The starting design is a nanobody that rests all three CDR loops on the bacterial Immunity protein 22.

Target sequence: MSTYNVTTKIHVWLGKTAQSREEFARYFDGSPAGHDQGHGASQFDHDLQLAWYDDDLIGVYYNEEDDSLATAIDEIPTSPRSIGQIQARCQEVGLTAANAMFYYEYAGLVVPDPARRYNDLTYLGCFDNA

Starting nanobody: QVQLQESGGGLVQAGGSLRLSCAASGNFPISNPMGWYRQAPGKEREFVASIKWLGDADYADSVKGRFTISRDNAKNTVYLQMNSLKPEDTAVYYCAVRARLRGGGPEYYDYWGQGTQVTVSS

Backbone model:
Amino acid sequence: MSTYNVTTKIHVWLGKTAQSREEFARYFDGSPAGHDQGHGASQFDHDLQLAWYDDDLIGVYYNEEDDSLATAIDEIPTSPRSIGQIQARCQEVGLTAANAMFYYEYAGLVVPDPARRYNDLTYLGCFDNA
Amino acid sequence: QVQLQESGGGLVQAGGSLRLSCAASGNFPISNPMGWYRQAPGKEREFVASIKWLGDADYADSVKGRFTISRDNAKNTVYLQMNSLKPEDTAVYYCAVRARLRGGGPEYYDYWGQGTQVTVSS
Repeated sequence: MSTYNVTTKIHVWLGKTAQSREEFARYFDGSPAGHDQGHGASQFDHDLQLAWYDDDLIGVYYNEEDDSLATAIDEIPTSPRSIGQIQARCQEVGLTAANAMFYYEYAGLVVPDPARRYNDLTYLGCFDNA
Repeated sequence: QVQLQESGGGLVQAGGSLRLSCAASGNFPISNPMGWYRQAPGKEREFVASIKWLGDADYADSVKGRFTISRDNAKNTVYLQMNSLKPEDTAVYYCAVRARLRGGGPEYYDYWGQGTQVTVSS
């Protein structure tokens, strides 16, 4: 067991928010100007109880003109198999439209309280990132 | 469609400072990197600086120590603080952003601003 690849899983949040682009983006703002606590002090960090993360593994999507579920899902950089599982999960929870999405490619993440909303979005779950 | 609006260019004496701003609007990923490029007359467009959405910055060797890139994700705006300006910094400065989360590389940009002129007199 010499190698651990943290990107073998991808966590996905997806949904429709009434927030503006600026409001949605503020969830991730951990700059000194935003919080006076420096990098990593964002509401995103707080909600997920993150001490550290690789920002190359996080993606954030917002579309102010289009709430097509298919368009939002197409932005998720994962395998066709996992895309199919994400689509099935959307059907299971009754999600039919989305203007926003974020993902985190981290196998070690445990999402606190998966049933709550995170930045207005639904946590769909953890999928193979294959 | 993405709109990029640069501002802050102008005429400045060598040794002076300018601060460029680029406000982005439209439909592109919040987490994608934003960057600055420049083009002097008769030369190819060249990389100046880029910043990832959480603050990691990269610079061309010719501007390291003199220029600082920063980003305000809430305003979707990127800034370039240019200090100790030299005549060879004279160029049109362009802001750029990548269109999609999927595809391309970290330095692959799809949308470009109209540019703002920076002129450094000796």

The structures and binding effects described here, however plausible, are computed rather than measured. Numbering is sequential along each chain, not by an antibody scheme.

CDR1 lies along a target strand, pairing backbones with its Val60. CDR2 sets Trp53 against the target's Phe28, Ile58 and Val60, and Lys52 against its Asp56. CDR3 extends arginines toward the target's acidic Asp74 and Glu75.

## Trial 1: F28Y, K52P, R100Y

The binder's Phe28 hydrogen-bonds through its backbone to target Arg21, while Lys52 and Arg100 form salt bridges. With these swaps, the complex is predicted to form far less readily. No reliable pose emerges. Losing two positive charges is a plausible cause, though proline may also distort CDR2.

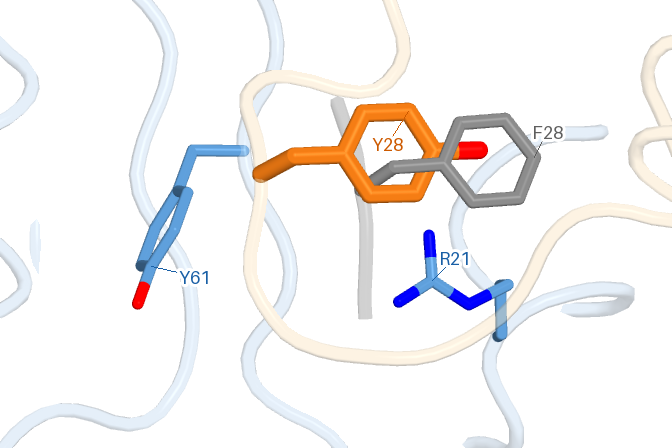
F28Y beside target Arg21 and Tyr61, with the old side chain gray, the new orange and target residues blue. Here and below, any dashes link polar atoms that lie close in one sampled model; the text counts only contacts that most of the models share.

## Trial 2: P106R

Pro106 in CDR3 has no lasting target contact. The variant is predicted to perform worse than the incumbent, still the starting design. Its placement is uncertain, so contacts offer no explanation.

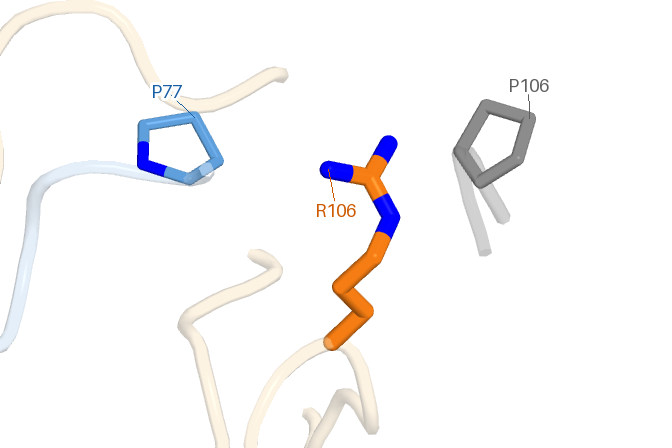
P106R laid onto the earlier pose, near target Pro77.

## Trial 3: K52S

The binder's Lys52 pairs with target Asp56. The prediction for K52S is a large impairment. The variant finds no dependable pose, and since serine is short and neutral, this lone swap suggests that the salt bridge is an anchor.

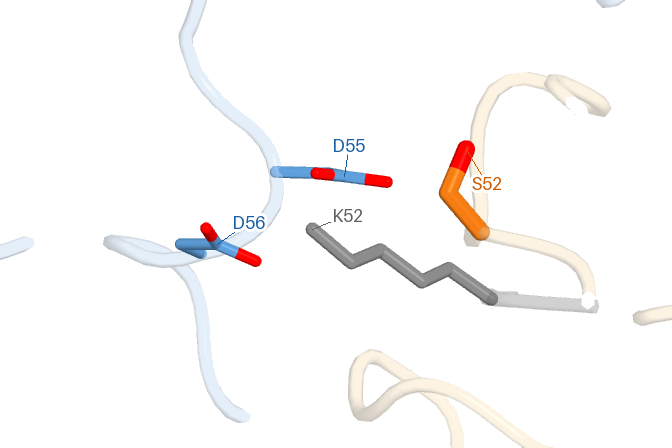
K52S beside target Asp55 and Asp56.

## Trial 4: F28A, I30K, R100I

The binder's Ile30 nestles against target Ala25, Val60 and Tyr62, while Phe28 meets target Arg21 and Arg100 bridges to Asp74 and Glu75. Put simply, these swaps are expected to make the binder stick far less tightly. Its position is unresolved. Putting a charge in a hydrophobic patch and removing salt bridges could both contribute.

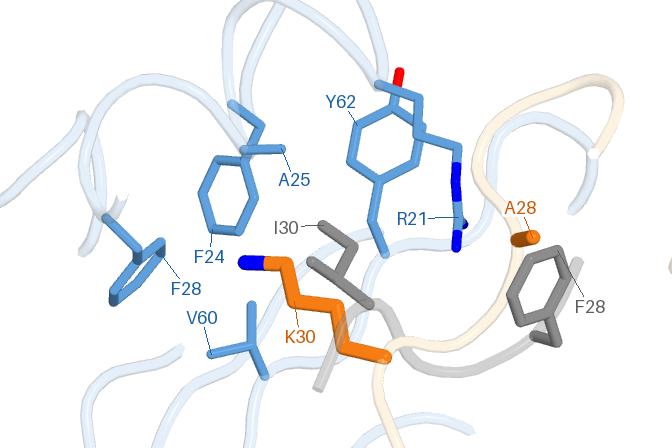
I30K and F28A laid onto the earlier pose, near target Arg21, Ala25, Val60 and Tyr62.

## Trial 5: R102I

The binder's Arg102 hydrogen-bonds to the target backbone at Asp74, Ile76 and Thr78. With isoleucine here, the complex is expected to form less readily. No pose is secure, perhaps because a hydrocarbon side chain cannot donate those bonds.

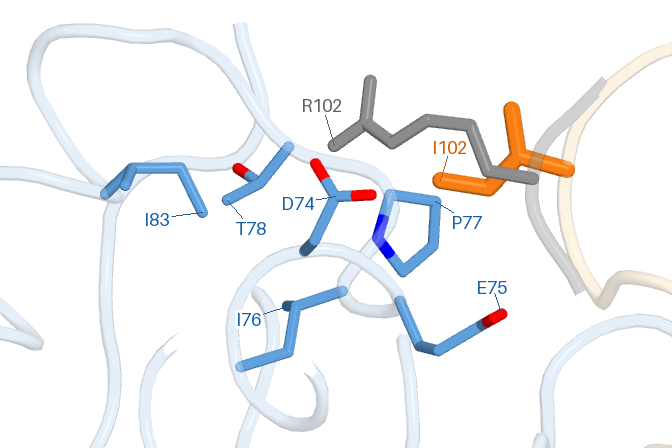
R102I beside target Asp74, Ile76 and Thr78.

## Trial 6: S31T, A99R, G104P

The binder's Ser31 lies against target Gly59 and Val60, bonding to the latter's backbone. Ala99 and Gly104 have no steady partners. This variant is predicted to outperform the incumbent, and replaces it.

The pose shifts. Thr31 touches target Val60, Lys52 settles against target Asp55 and Asp56, and Trp53 bonds to the backbone of target Phe28, although Arg100 loses a salt bridge. Neither Arg99 nor Pro104 makes steady contact. Proline may stiffen CDR3, but no single swap can be credited.

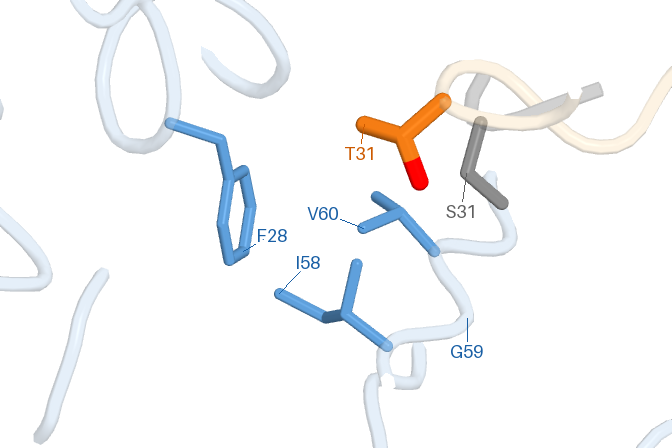
S31T beside target Ile58, Gly59 and Val60.

## Trial 7: N32D, P106R, D110Y

The binder's Asn32 grazes target Ile58, while Pro106 and Asp110 make no regular contact. The computed verdict is a probable improvement, and all three swaps are carried forward.

The pose moves again, and Arg106 forms a salt bridge with target Glu105 and a hydrogen bond to the backbone of target Asp56. Thr31 gains the backbone bond that serine had, while Asp32 and Tyr110 lack steady partners. P106R was unfavorable alone, so any benefit probably depends on the accompanying or earlier swaps.

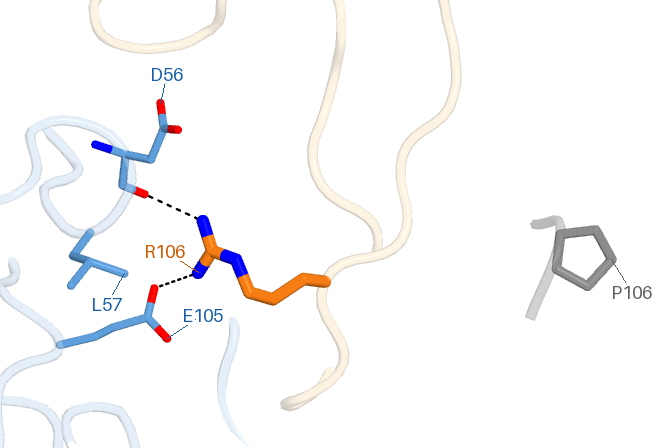
P106R near target Asp56, Leu57 and Glu105, with the old binder laid onto the new pose.

## Trial 8: G26D, T31I, D56Q

On the binder, Gly26 has no steady contact, Thr31 bonds to the target strand, and Asp56 sits near the like-charged target Asp55. These swaps make the modelled binder stick far less tightly.

Ile31 touches target Ile58, Gly59 and Val60 but loses the hydrogen bond. That loss may outweigh any relief of repulsion by Gln56, though replacing the flexible Gly26 could also hurt.

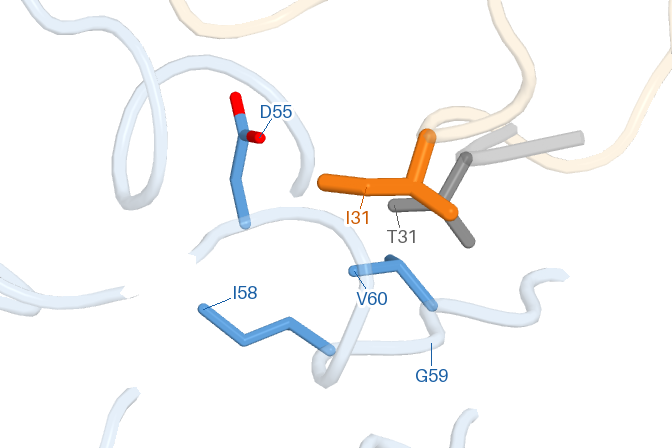
T31I beside target Ile58, Gly59 and Val60.

## Trial 9: K52H, L54Y, R100Y

In the incumbent, Lys52 bridges to target Asp55 and Asp56, Leu54 leans on target Tyr53 and Asp55, and Arg100 meets target Pro77 and Glu105. If all three become aromatic, the complex is predicted to form far less readily. No convincing pose remains, plausibly because salt bridges give way to bulky rings.

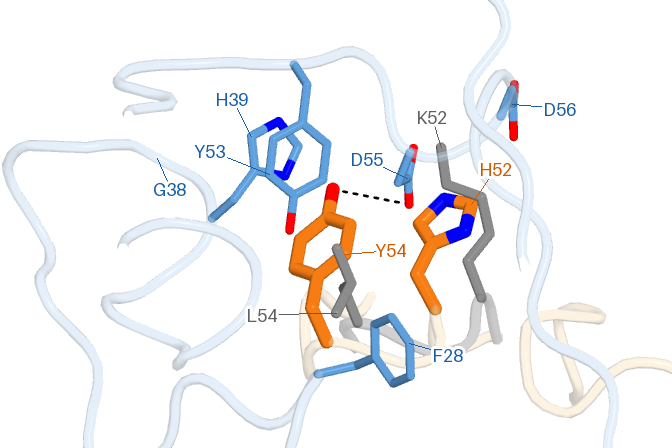
L54Y and K52H near target Tyr53, Asp55 and Asp56.

## Trial 10: T31V, K52H, P104H

The binder's Thr31 holds the strand, Lys52 holds the aspartate pair, and Pro104 now touches target Ala130. The variant is computed to perform far worse than the incumbent and cannot be placed reliably. Valine lacks threonine's hydroxyl and histidine is mostly uncharged, so two polar anchors are probably weakened together.

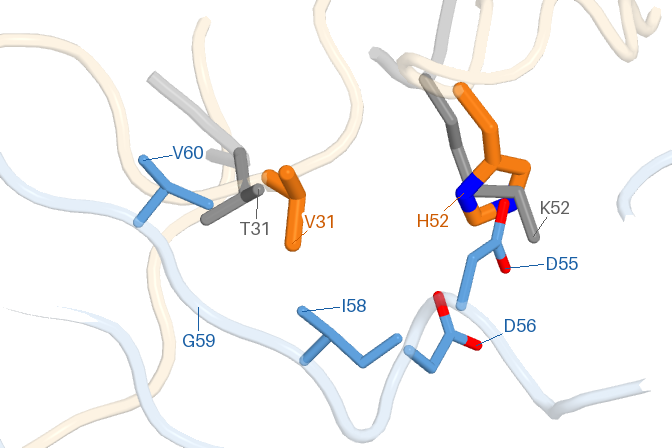
T31V and K52H near target Asp55, Asp56 and Val60.

## Trial 11: T31N, R102Q, P104F

The binder's Thr31 bonds to target Val60, Arg102 pairs with target Asp74, and Pro104 rests on target Ala130. The forecast for these swaps is a severe impairment.

Asn31 bonds to the target backbone at Ile58 and Val60, and Phe104 spreads over target Thr78, Ser79, Asn129 and Ala130. Gln102, however, only brushes the acidic helix, and Lys52 loses its bridge to target Asp55. The added contacts apparently cannot repay the lost charge pairs.

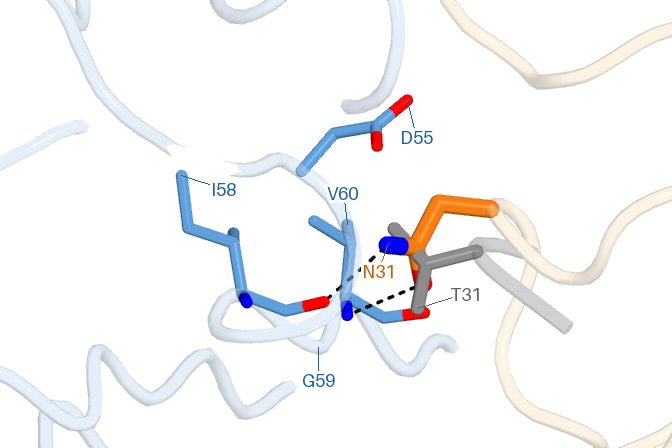
T31N beside target Ile58, Gly59 and Val60.

## Trial 12: R99K

The binder's Arg99, initially unpartnered, now forms a salt bridge with target Glu75. In short, lysine is predicted to loosen the binder's hold. Lys99 scarcely reaches the glutamate, suggesting that arginine's length and forked tip matter as well as its charge.

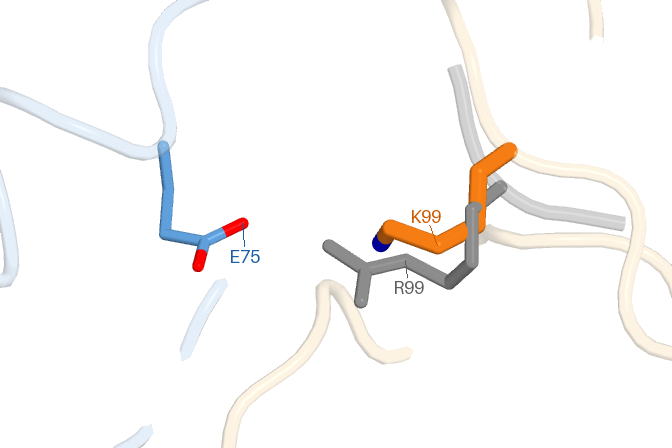
R99K beside target Glu75.

## Trial 13: T31S, D58N, R99K

The binder's Thr31 and Arg99 engage target Val60 and Glu75 respectively, while Asp58 has no stable contact. With these swaps, the complex is expected to form less readily. Ser31 preserves the strand contacts, but neither Asn58 nor Lys99 engages the target. The previous trial makes the missing salt bridge the likeliest cause.

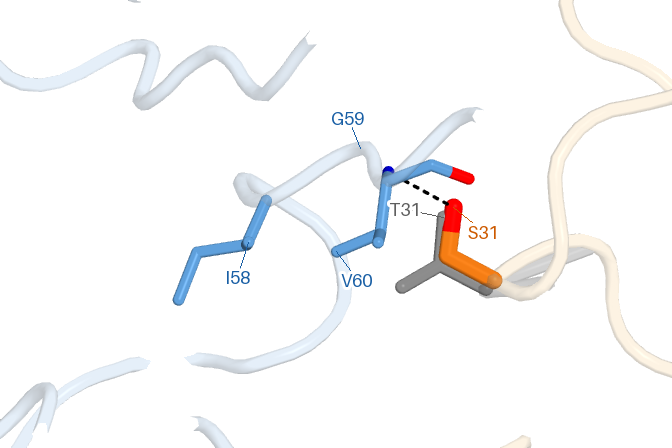
T31S beside target Ile58, Gly59 and Val60.

## Trial 14: L101T

The binder's Leu101 only skims target Pro77. The variant is predicted to perform better and becomes the incumbent. Thr101 touches just as lightly, but Pro104 gains contact with target Thr78. The benefit may be indirect, through the way CDR3 settles.

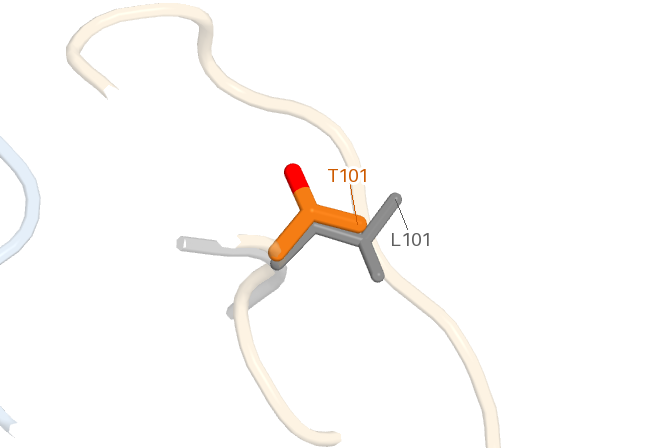
L101T, with no target residue close enough to be drawn.

## Trial 15: T31Y

The binder's Thr31 still fits against target Gly59 and bonds to the Val60 backbone. For T31Y, the computed result is a large impairment.

Tyr31 reaches target Phe28, Tyr53, Asp55, Ile58 and Val60 and hydrogen-bonds to Tyr53. Yet the backbone bond disappears, as does the bond from binder Asn27 to target Asn63. The large ring probably disturbs CDR1's fit along the strand.

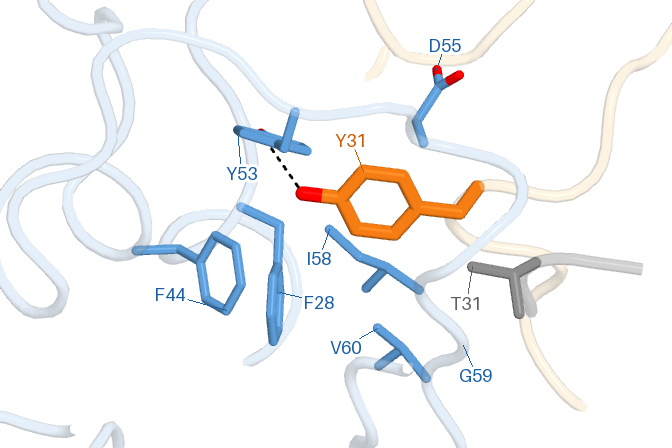
T31Y among target Phe28, Tyr53, Asp55, Ile58 and Val60.

## Trial 16: T31P, R102H, G103P

The binder's Thr31 grips the strand, Arg102 bridges to target Asp74, and Gly103 grazes target Pro77 and Thr78. Put simply, these swaps are predicted to make the binder stick far less tightly. No trustworthy pose results. The loss of a hydroxyl and a charge, or strain from the prolines, could be responsible.

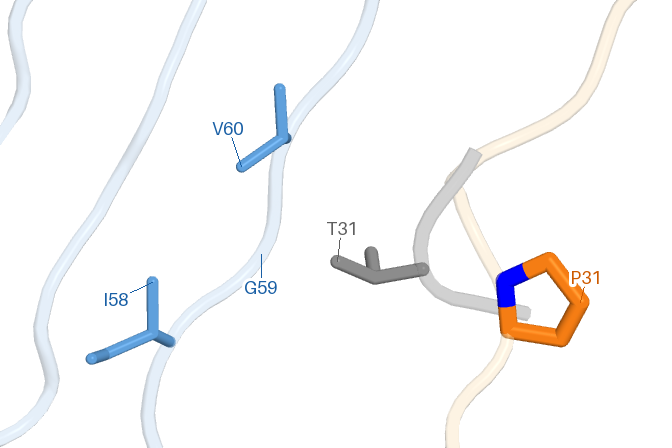
T31P beside target Ile58, Gly59 and Val60.

## What the predictions favor

The best design comes from trial 14 and carries S31T, N32D, A99R, L101T, G104P, P106R and D110Y. It is predicted to bind far better than the start, with a confidently modelled interface.

Final nanobody: QVQLQESGGGLVQAGGSLRLSCAASGNFPITDPMGWYRQAPGKEREFVASIKWLGDADYADSVKGRFTISRDNAKNTVYLQMNSLKPEDTAVYYCAVRRRTRGPGREYYYYWGQGTQVTVSS

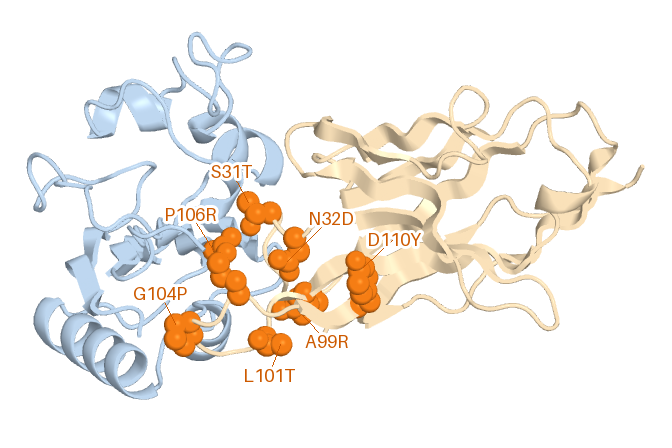
The final complex, with the target pale blue, the binder pale orange and side chains that differ from the start as orange spheres.

The predictions favor long, positive side chains facing the target's acids: binder Lys52 at Asp56, Arg99 at Glu75, Arg102 at Asp74, and Arg100 and Arg106 at Glu105. The binder's Ile30 and Trp53 supply hydrophobic packing around target Val60, while its Pro104 rests against target loops. Binder position 31 appears to need a small hydroxyl-bearing residue that bonds to the strand, and position 101 does better with threonine than leucine.

They disfavor removing those charges, shortening Arg99 to lysine, or making position 31 bulky or nonpolar, even when the replacement touches more of the target.